# Nanobody designs against hexosaminidase

Hexosaminidase target sequence: MINTVPQIVPQPKSVNFMGRWFSFDGFSNMPCFLVRTFSIPKGSWTIEKVEKQGCGISIEEGKVKIWGNSNIAYATIIQLLMQKKDALPEIVIEESFRFSFRGYHLDIARGGVPTVSTFKDILNWLFLLKYNYFAIYLEDLFP

Starting nanobody, numbered sequentially rather than by an antibody scheme: DVQLVESGGGLVQPGGSLRLSCAASESIFSIDFLAWYRQGPGEQRELVAVINSRGIALYADSVKGRFTISRDNAKNMVYLLMSNLRPEDTAVYYCNRFLWNPWGQGTQVTVSS

Predicted starting complex, target first:
């Protein structure tokens, strides 16, 4: 139990889980777009950007510190909340971003054209999975 | 608490195909994200494919074009169709809700000549 580590995708460079989970009632200062997109409750927890080498997050009771790429840090926070919606772990995560280009290819040839709602879903997933590009692929339209 | 049980693994030659199945103990209709992961010998578990409730899928670059994830909400099944298999696809394959614990037993896929 105490050594069970929360899942993070892709695998971070390091994860230091302290073995406990704090009750989570929501963030007071998470960007409104993320709150709306991922249905994050409003509450007493705060997010603080700090100056530190690399990219990562640190969680203590009532506060999440983030550094480096904020989008990656927010994606990690949201992944943790998808595992337990009313708790956050005491944890330090250092991300590993040697991926130059991670992307998704959507085939929009005949029968594959997505709605606006579907595009929004795909973009939210790419954010959550920490992808850094999105390309629309028209393969085989003209054999 | 949905239980997910993997099956369909086996020994296959390079270039071969397998279809993995994942049976859920109850309805998966409301589950937003279902995924296949794999863990090779001495390696960390990695995401292979994920599919949402509307049937839209994302794939790891290493399997894109060769693997297809699907879900059948009426039968409470998730599938992974693997084609053109390579020795590096050898792993224990796990089906789970995306980012969920605990893990099932998995199903072994071995690709060797």
């Amino acid at each position: 139990m105490i050594n069970t580590v929360p899942q993070i995708v892709p695998q971070p460079k390091s994860v230091n889980f302290m073995g406990r989970w704090f009750s989570f009632d929501g963030f007071s200062n998470m960007p409104c777009f993320l709150v709306r997109t991922f249905s994050i409750p409003k509450g007493s927890w705060t997010i603080e950007k700090v100056e530190k080498q690399g990219c990562g997050i640190s969680i203590e009771e009532g506060k999440v510190k983030i550094w480096g790429n904020s989008n990656i840090a927010y994606a990690t926070i949201i992944q943790l909340l998808m595992q337990k919606k009313d708790a956050l772990p005491e944890i330090v995560i250092e991300e590993s971003f040697r991926f130059s280009f991670r992307g998704y290819h959507l085939d929009i040839a005949r029968g594959g054209v997505p709605t606006v709602s579907t595009f929004k879903d795909i973009l939210n997933w790419l954010f959550l999975l920490k992808y850094n590009y999105f390309a629309i692929y028209l393969e085989d339209l003209f054999p | 608490d949905v239980q997910l049980v993997e099956s369909g693994g086996g020994l296959v030659q390079p270039g071969g195909s397998l279809r993995l199945s994942c049976a859920a103990s109850e309805s998966i209709f409301s589950i937003d994200f279902l995924a296949w992961y794999r863990q090779g010998p001495g390696e960390q578990r990695e995401l292979v494919a994920v599919i949402n409730s509307r049937g839209i899928a994302l794939y790891a670059d290493s399997v894109k074009g060769r693997f297809t994830i699907s879900r059948d909400n009426a039968k409470n099944m998730v599938y992974l169709l693997m084609s053109n298999l390579r020795p590096e696809d050898t792993a224990v394959y796990y089906c789970n809700r995306f980012l969920w614990n605990p893990w099932g037993q998995g199903t072994q896929v071995t690709v060797s000549s």

All structures and binding effects here are computed, not measured, and may be mistaken.

## Ile56→Leu

With Ile56→Leu in CDR2, the nanobody is about as likely to bind as before, by the model. Neither version can be placed reliably on the target, so there are no contacts to compare. The starting design remains the baseline, the best design so far.

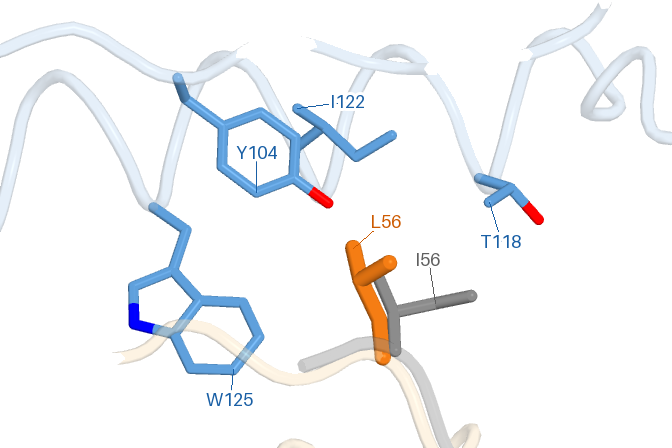
Ile56→Leu is shown with target Tyr104, Thr118, Ile122 and Trp125, with the old side chain in gray, the new one in orange and the target's residues in blue. Each close-up shows one of several predicted models, with close polar atoms joined by dashes; a bond that most other predictions lack is treated as absent in the text.

## Trp100→Tyr

Trp100→Tyr in CDR3 makes binding more likely, by the model, and becomes the baseline. The nanobody now takes a defined position, with the backbone of Tyr100 hydrogen-bonded to Gln7 in a target loop. That bond does not need the tyrosine side chain, so the smaller ring may simply let CDR3 settle more easily.

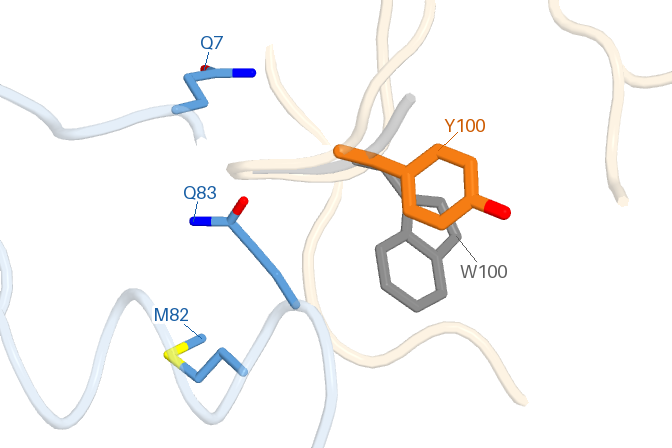
Trp100→Tyr appears with target Gln7, Met82 and Gln83.

## Ile56→Leu + Tyr100→Val

The pair Ile56→Leu + Tyr100→Val is predicted to bind more weakly and is dropped. In the baseline, nanobody Ile56 rests against target Thr118 and Asp121 and makes a backbone hydrogen bond to target Trp125, while Tyr100 bonds to target Gln7. The variant has no dependable placement. Either change could be responsible, since the earlier Leu56 design had no defined interface to lose.

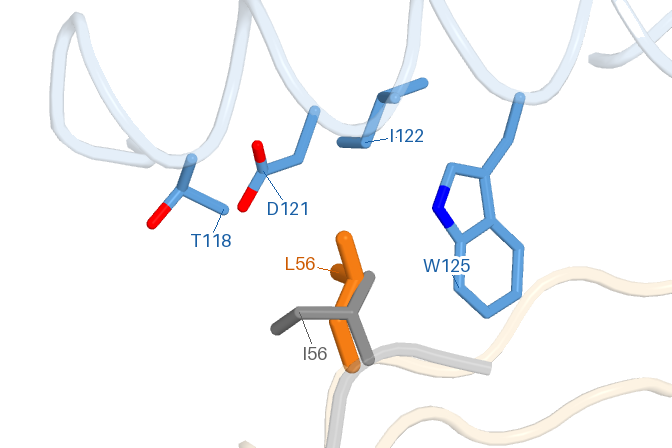
Ile56→Leu is drawn beside target Thr118, Asp121, Ile122 and Trp125.

## Leu58→Ala

Leu58→Ala in CDR2 leaves the nanobody less likely to bind, by the model, so Leu58 stays. The leucine lies against a hydrophobic patch formed by target Tyr104, on a strand, and Trp125, Leu126 and Leu129, on a helix. With alanine the binding position becomes uncertain, probably because a methyl group covers too little of the patch to steady this baseline.

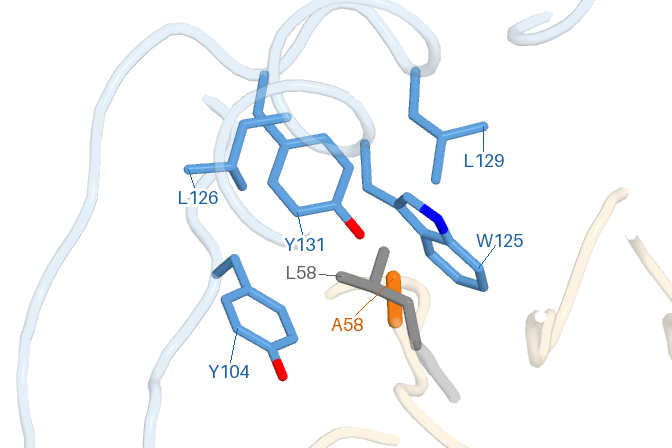
Leu58→Ala is shown with target Tyr104, Trp125, Leu126, Leu129 and Tyr131.

## Ile56→Val

Predicted binding is tighter with Ile56→Val, which joins the baseline. Valine keeps the contacts with target Thr118 and Asp121 and the backbone hydrogen bond to Trp125. Elsewhere, nanobody Asn101 gains a hydrogen bond to target Thr4, and nanobody Leu58 loses touch with target Leu129. Valine has isoleucine's branching with one carbon fewer, which may let the nanobody seat slightly differently, although the local contacts do not explain the gain.

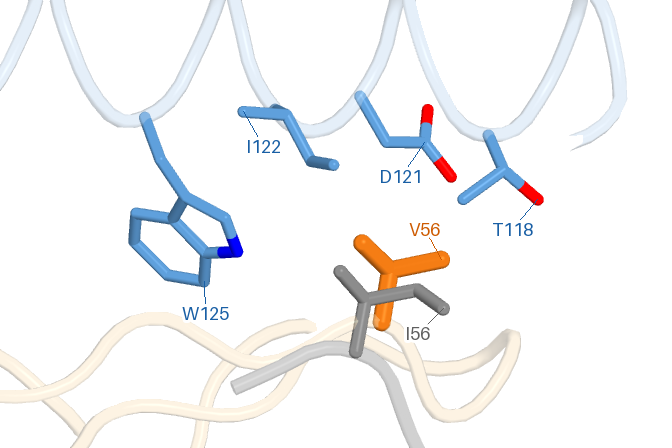
Ile56→Val appears with target Thr118, Asp121, Ile122 and Trp125.

## Arg54→Lys

Arg54→Lys in CDR2 is predicted to weaken binding and is not kept. Both side chains form a salt bridge with target Asp121, and lysine adds a hydrogen bond to target Ser117. However, the bond from nanobody Asn101 to target Thr4 disappears. Arginine's broad, flat charged group may hold the nanobody in a better orientation than lysine's single amine does.

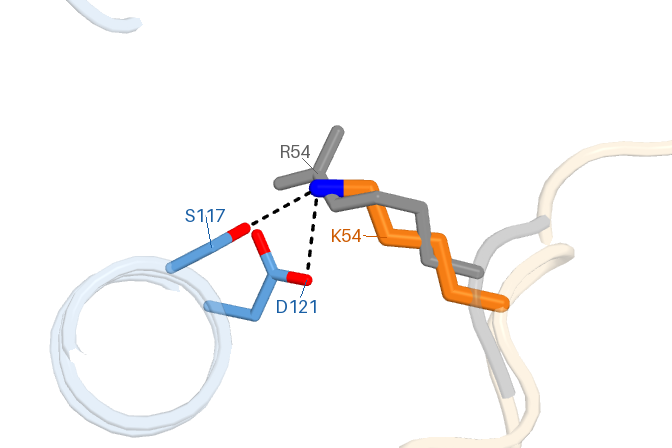
Arg54→Lys is drawn with target Ser117 and Asp121.

## Leu99→Asp

By the model, Leu99→Asp in CDR3 is much less likely to bind, and the baseline stands. Nanobody Leu99 fits between the target's loop residues Gln7 and Val9 and its helical Gln79, Met82 and Gln83. With aspartate, no convincing complex forms. The likely cause is the loss of nonpolar packing, together with the cost of burying a charge that has no opposite charge among these neighbors.

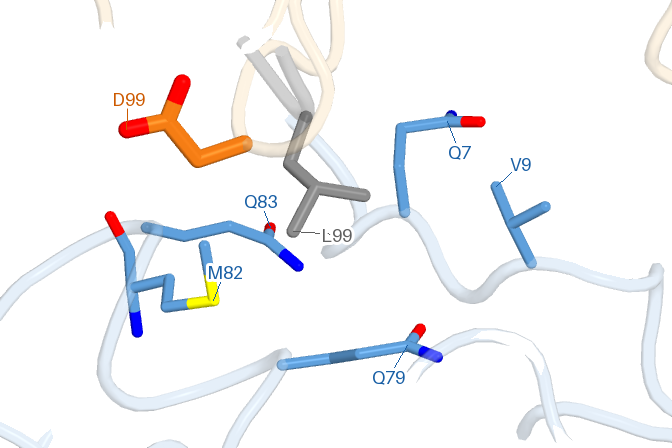
Leu99→Asp is shown among target Gln7, Val9, Gln79, Met82 and Gln83.

## Val50→Ala

Val50→Ala in CDR2 is predicted to bind far more weakly and is discarded. Alanine still touches target Trp125, as valine does, but three other interactions go: nanobody Leu47 against target Val9, the Val56 backbone bond to target Trp125, and the Asn101 bond to target Thr4. These scattered losses suggest that valine's bulk against the tryptophan helps position the whole binding face.

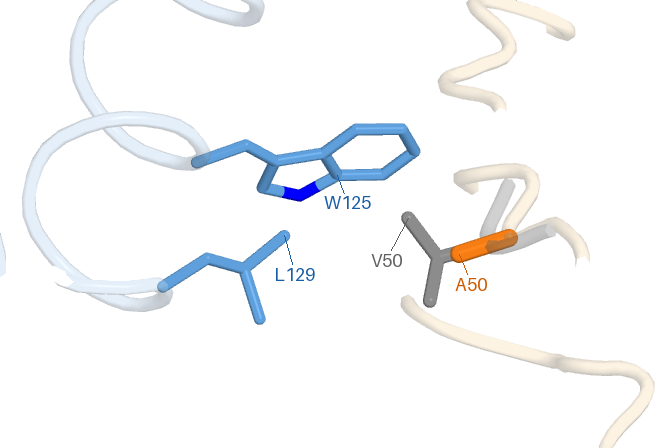
Val50→Ala appears beside target Trp125 and Leu129.

## Tyr59→Met

Tyr59→Met in CDR2 raises the modelled likelihood of binding and is carried forward. The position is peripheral, with tyrosine only grazing target Tyr104 and methionine only grazing target Tyr131. Nanobody Phe98 gains contact with target Val9, while nanobody Tyr37 loses a hydrogen bond to target Gln7. The benefit may come from a small shift in seating, as methionine contributes little direct contact.

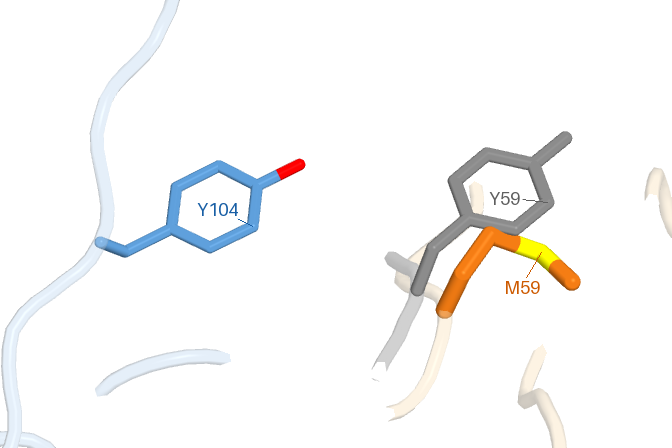
Tyr59→Met is drawn with target Tyr104.

## Phe29→Ser

Predicted binding is essentially unchanged by Phe29→Ser in CDR1. Neither residue keeps a consistent contact with the target, which probably explains why a large aromatic can give way to a small polar side chain. The baseline retains Phe29.

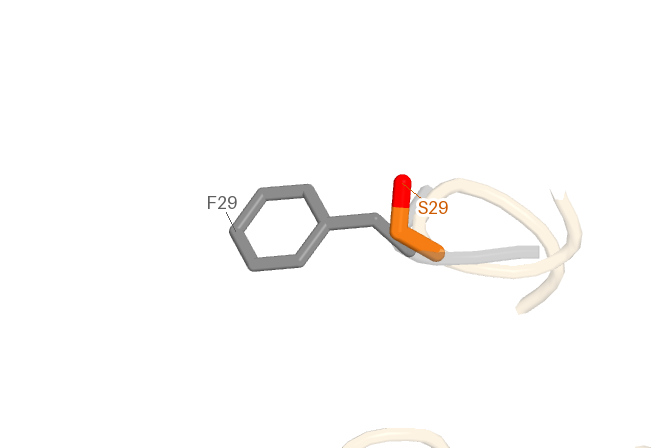
Phe29→Ser is shown with no target residue near enough to draw.

## Leu58→Gly

Leu58→Gly makes the nanobody far less likely to bind, by the model, and is set aside. In this baseline, Leu58 reaches target Tyr104, Trp125, Leu126, Leu129 and Tyr131. With glycine, the nanobody has no clear placement. Removing the side chain leaves nothing to cover the patch, and the added backbone flexibility may also loosen CDR2.

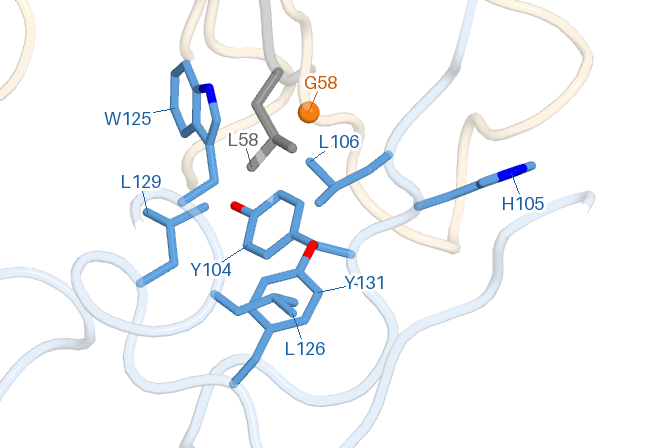
Leu58→Gly appears with target Tyr104, His105, Leu106, Trp125, Leu126, Leu129 and Tyr131.

## Leu58→Asn

The Leu58→Asn design is predicted to bind about as tightly as the baseline, which keeps leucine. Asparagine gives up target Tyr104 and Leu126 but still touches Trp125, Leu129 and Tyr131, and it hydrogen-bonds to Tyr131. Nanobody Tyr37 gains packing and a hydrogen bond with target Gln7, while nanobody Lys64 loses its bond to the backbone of target His105. The new polar contacts appear to offset the losses.

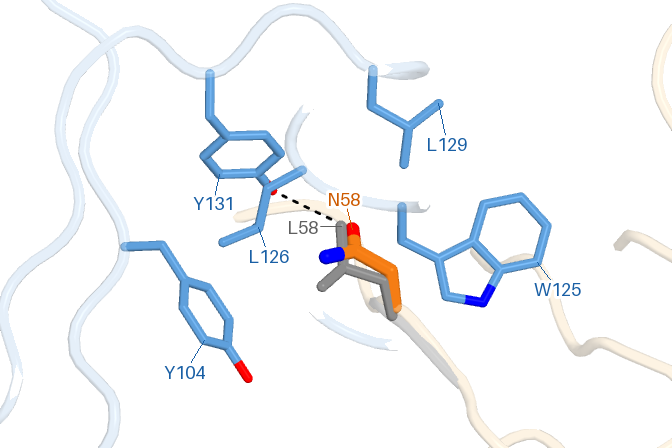
Leu58→Asn is drawn with target Tyr104, Trp125, Leu126, Leu129 and Tyr131.

## Phe98→Val

A large drop in predicted binding follows Phe98→Val in CDR3, so phenylalanine stays. Its ring touches target Val9, Met82, Trp125 and Leu129, linking a loop and two helical stretches. Valine is also hydrophobic but is probably too short to span them, and the modelled complex loses its defined arrangement.

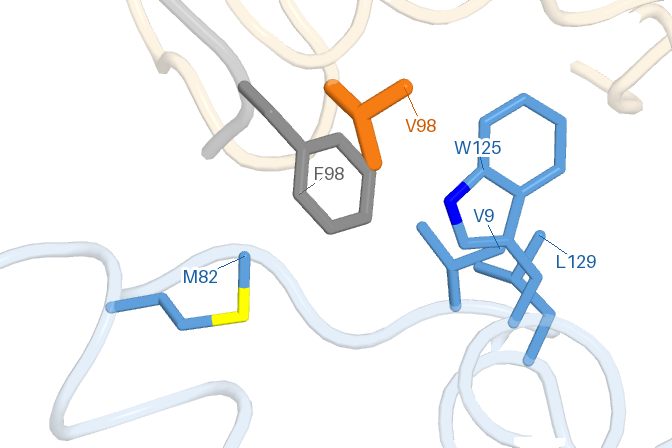
Phe98→Val is shown among target Val9, Met82, Trp125 and Leu129.

## Leu58→Ala

On the present baseline, Leu58→Ala is about as likely to bind as its parent, by the model, and is not adopted. Of leucine's partners on the target, alanine keeps only Trp125. Nanobody Lys64 also loses its contact with target Tyr104 and its bond to the His105 backbone.

These losses do not explain the even result. The same change was unfavorable before Val56 and Met59 were introduced, so the interface may now depend less on position 58, although glycine remains costly there.

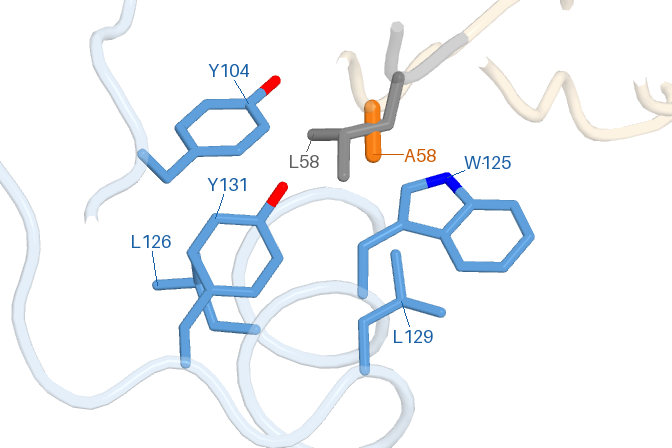
Leu58→Ala appears with target Tyr104, Trp125, Leu126, Leu129 and Tyr131.

## Phe33→Tyr

Phe33→Tyr in CDR1 has no clear effect on predicted binding, and the baseline holds. Both rings lie against target Met82 and Trp125, so the added hydroxyl seems to be tolerated without helping. Nanobody Asn101 picks up a hydrogen bond to target Gln7, with no overall benefit.

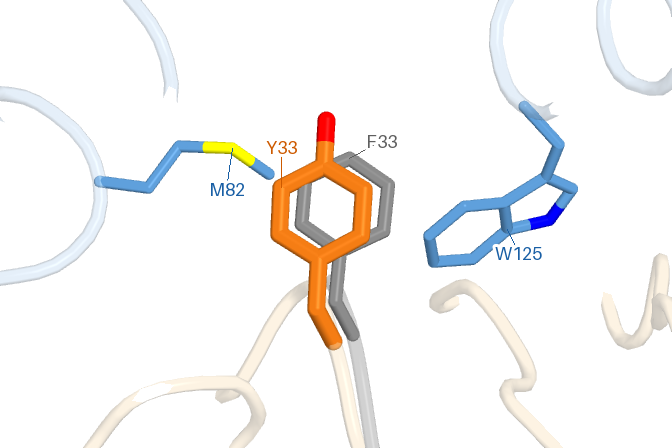
Phe33→Tyr is drawn beside target Met82 and Trp125.

## Asn52→Tyr + Leu99→Lys

Together, Asn52→Tyr + Leu99→Lys are much less likely to bind, by the model, and neither is kept. In the baseline, CDR2's Asn52 hydrogen-bonds to target Asp121 and touches Trp125, while CDR3's Leu99 contacts target Gln7, Val9, Gln79 and Gln83. The variant cannot be placed with confidence. Tyrosine may crowd the helix and lysine may bring a charge into a site suited to leucine, but their effects cannot be separated.

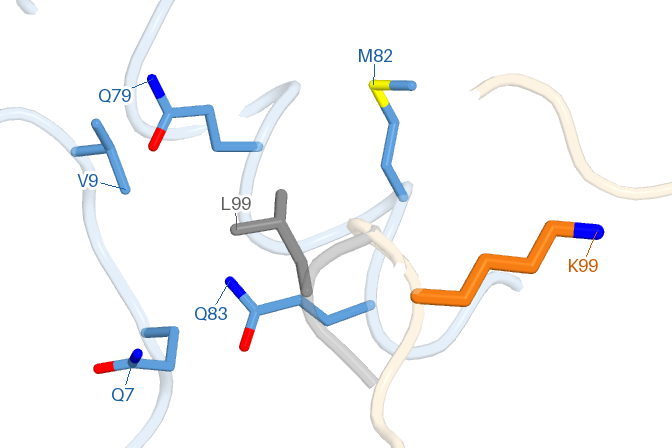
Leu99→Lys is shown among target Gln7, Val9, Gln79, Met82 and Gln83.

## Asn52→His

Asn52→His alone is predicted to bind much more weakly, and asparagine is retained. No reliable complex remains in place of the one where it bonds to target Asp121 and rests against Trp125. Histidine can also donate a hydrogen bond, so the problem may be the size and shape of its ring, a reading that also fits the design containing Tyr52.

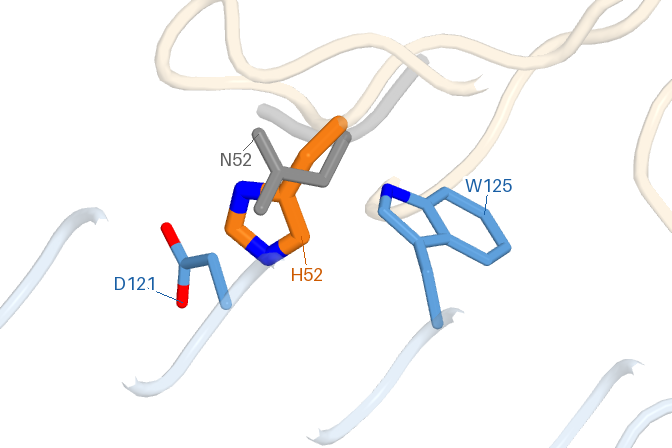
Asn52→His is shown with target Asp121 and Trp125, with the variant overlaid on the earlier design's pose.

## Ile28→Leu + Leu58→Val

Ile28→Leu + Leu58→Val is predicted to bind more tightly, and both changes enter the baseline. Position 28 in CDR1 has no lasting target contact with either side chain. Nanobody Val58 keeps target Tyr104, Trp125, Leu126 and Leu129 while releasing Tyr131, and nanobody Asn101 gains a hydrogen bond to target Gln7. A compact, branched residue may suit the patch well, but neither change is tested alone, so the gain belongs to the pair.

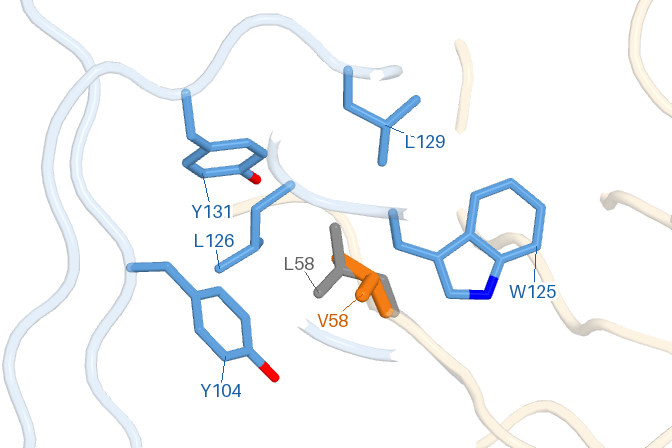
Leu58→Val appears with target Tyr104, Trp125, Leu126, Leu129 and Tyr131.

## The resulting nanobody

The best design overall carries Ile28→Leu + Ile56→Val + Leu58→Val + Tyr59→Met + Trp100→Tyr. By the model, it is far more likely to bind than the starting nanobody, although confidence in its interface is only moderate.

Final sequence: DVQLVESGGGLVQPGGSLRLSCAASESLFSIDFLAWYRQGPGEQRELVAVINSRGVAVMADSVKGRFTISRDNAKNMVYLLMSNLRPEDTAVYYCNRFLYNPWGQGTQVTVSS

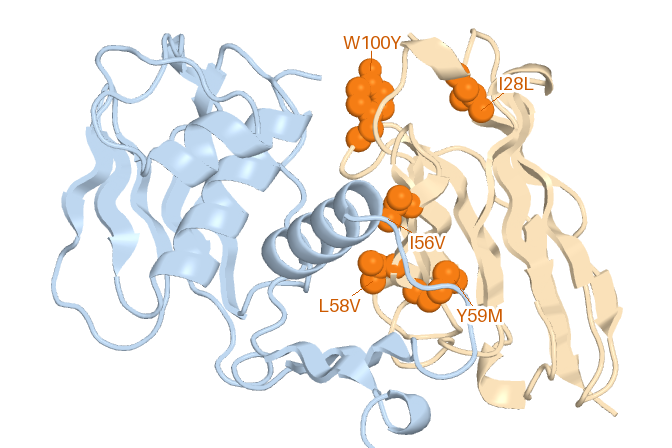
The whole final complex is shown with the target in pale blue, the nanobody in pale orange and the side chains that differ from the start as orange spheres.

## What this target wants from a binder

The predictions favor hydrophobic cover around target Trp125 and its neighbors Met82 and Leu129. On the nanobody, that means phenylalanine or tyrosine at 33, valine at 50 and 56, and a large ring such as phenylalanine at 98. Position 58 is more forgiving: valine features in the best design, asparagine matches leucine, and alanine's effect depends on the background.

At target Asp121, the favored partners are a compact hydrogen-bonding Asn52 and a salt-bridging Arg54. Around target Gln7 and Val9, the model favors nonpolar Leu99, supported by hydrogen bonds to Gln7 from Asn101 and the backbone of Tyr100. In the framework, Leu47 meets target Leu129, Lys64 reaches target Tyr104 and His105, and Trp103 rests against target Gln7, though none of these three is varied. Methionine is preferred to tyrosine at the peripheral position 59.

The predictions argue against shrinking Val50 or Phe98, placing a ring at 52, replacing Arg54 with lysine, using glycine at 58, or introducing a charge, particularly aspartate, at 99.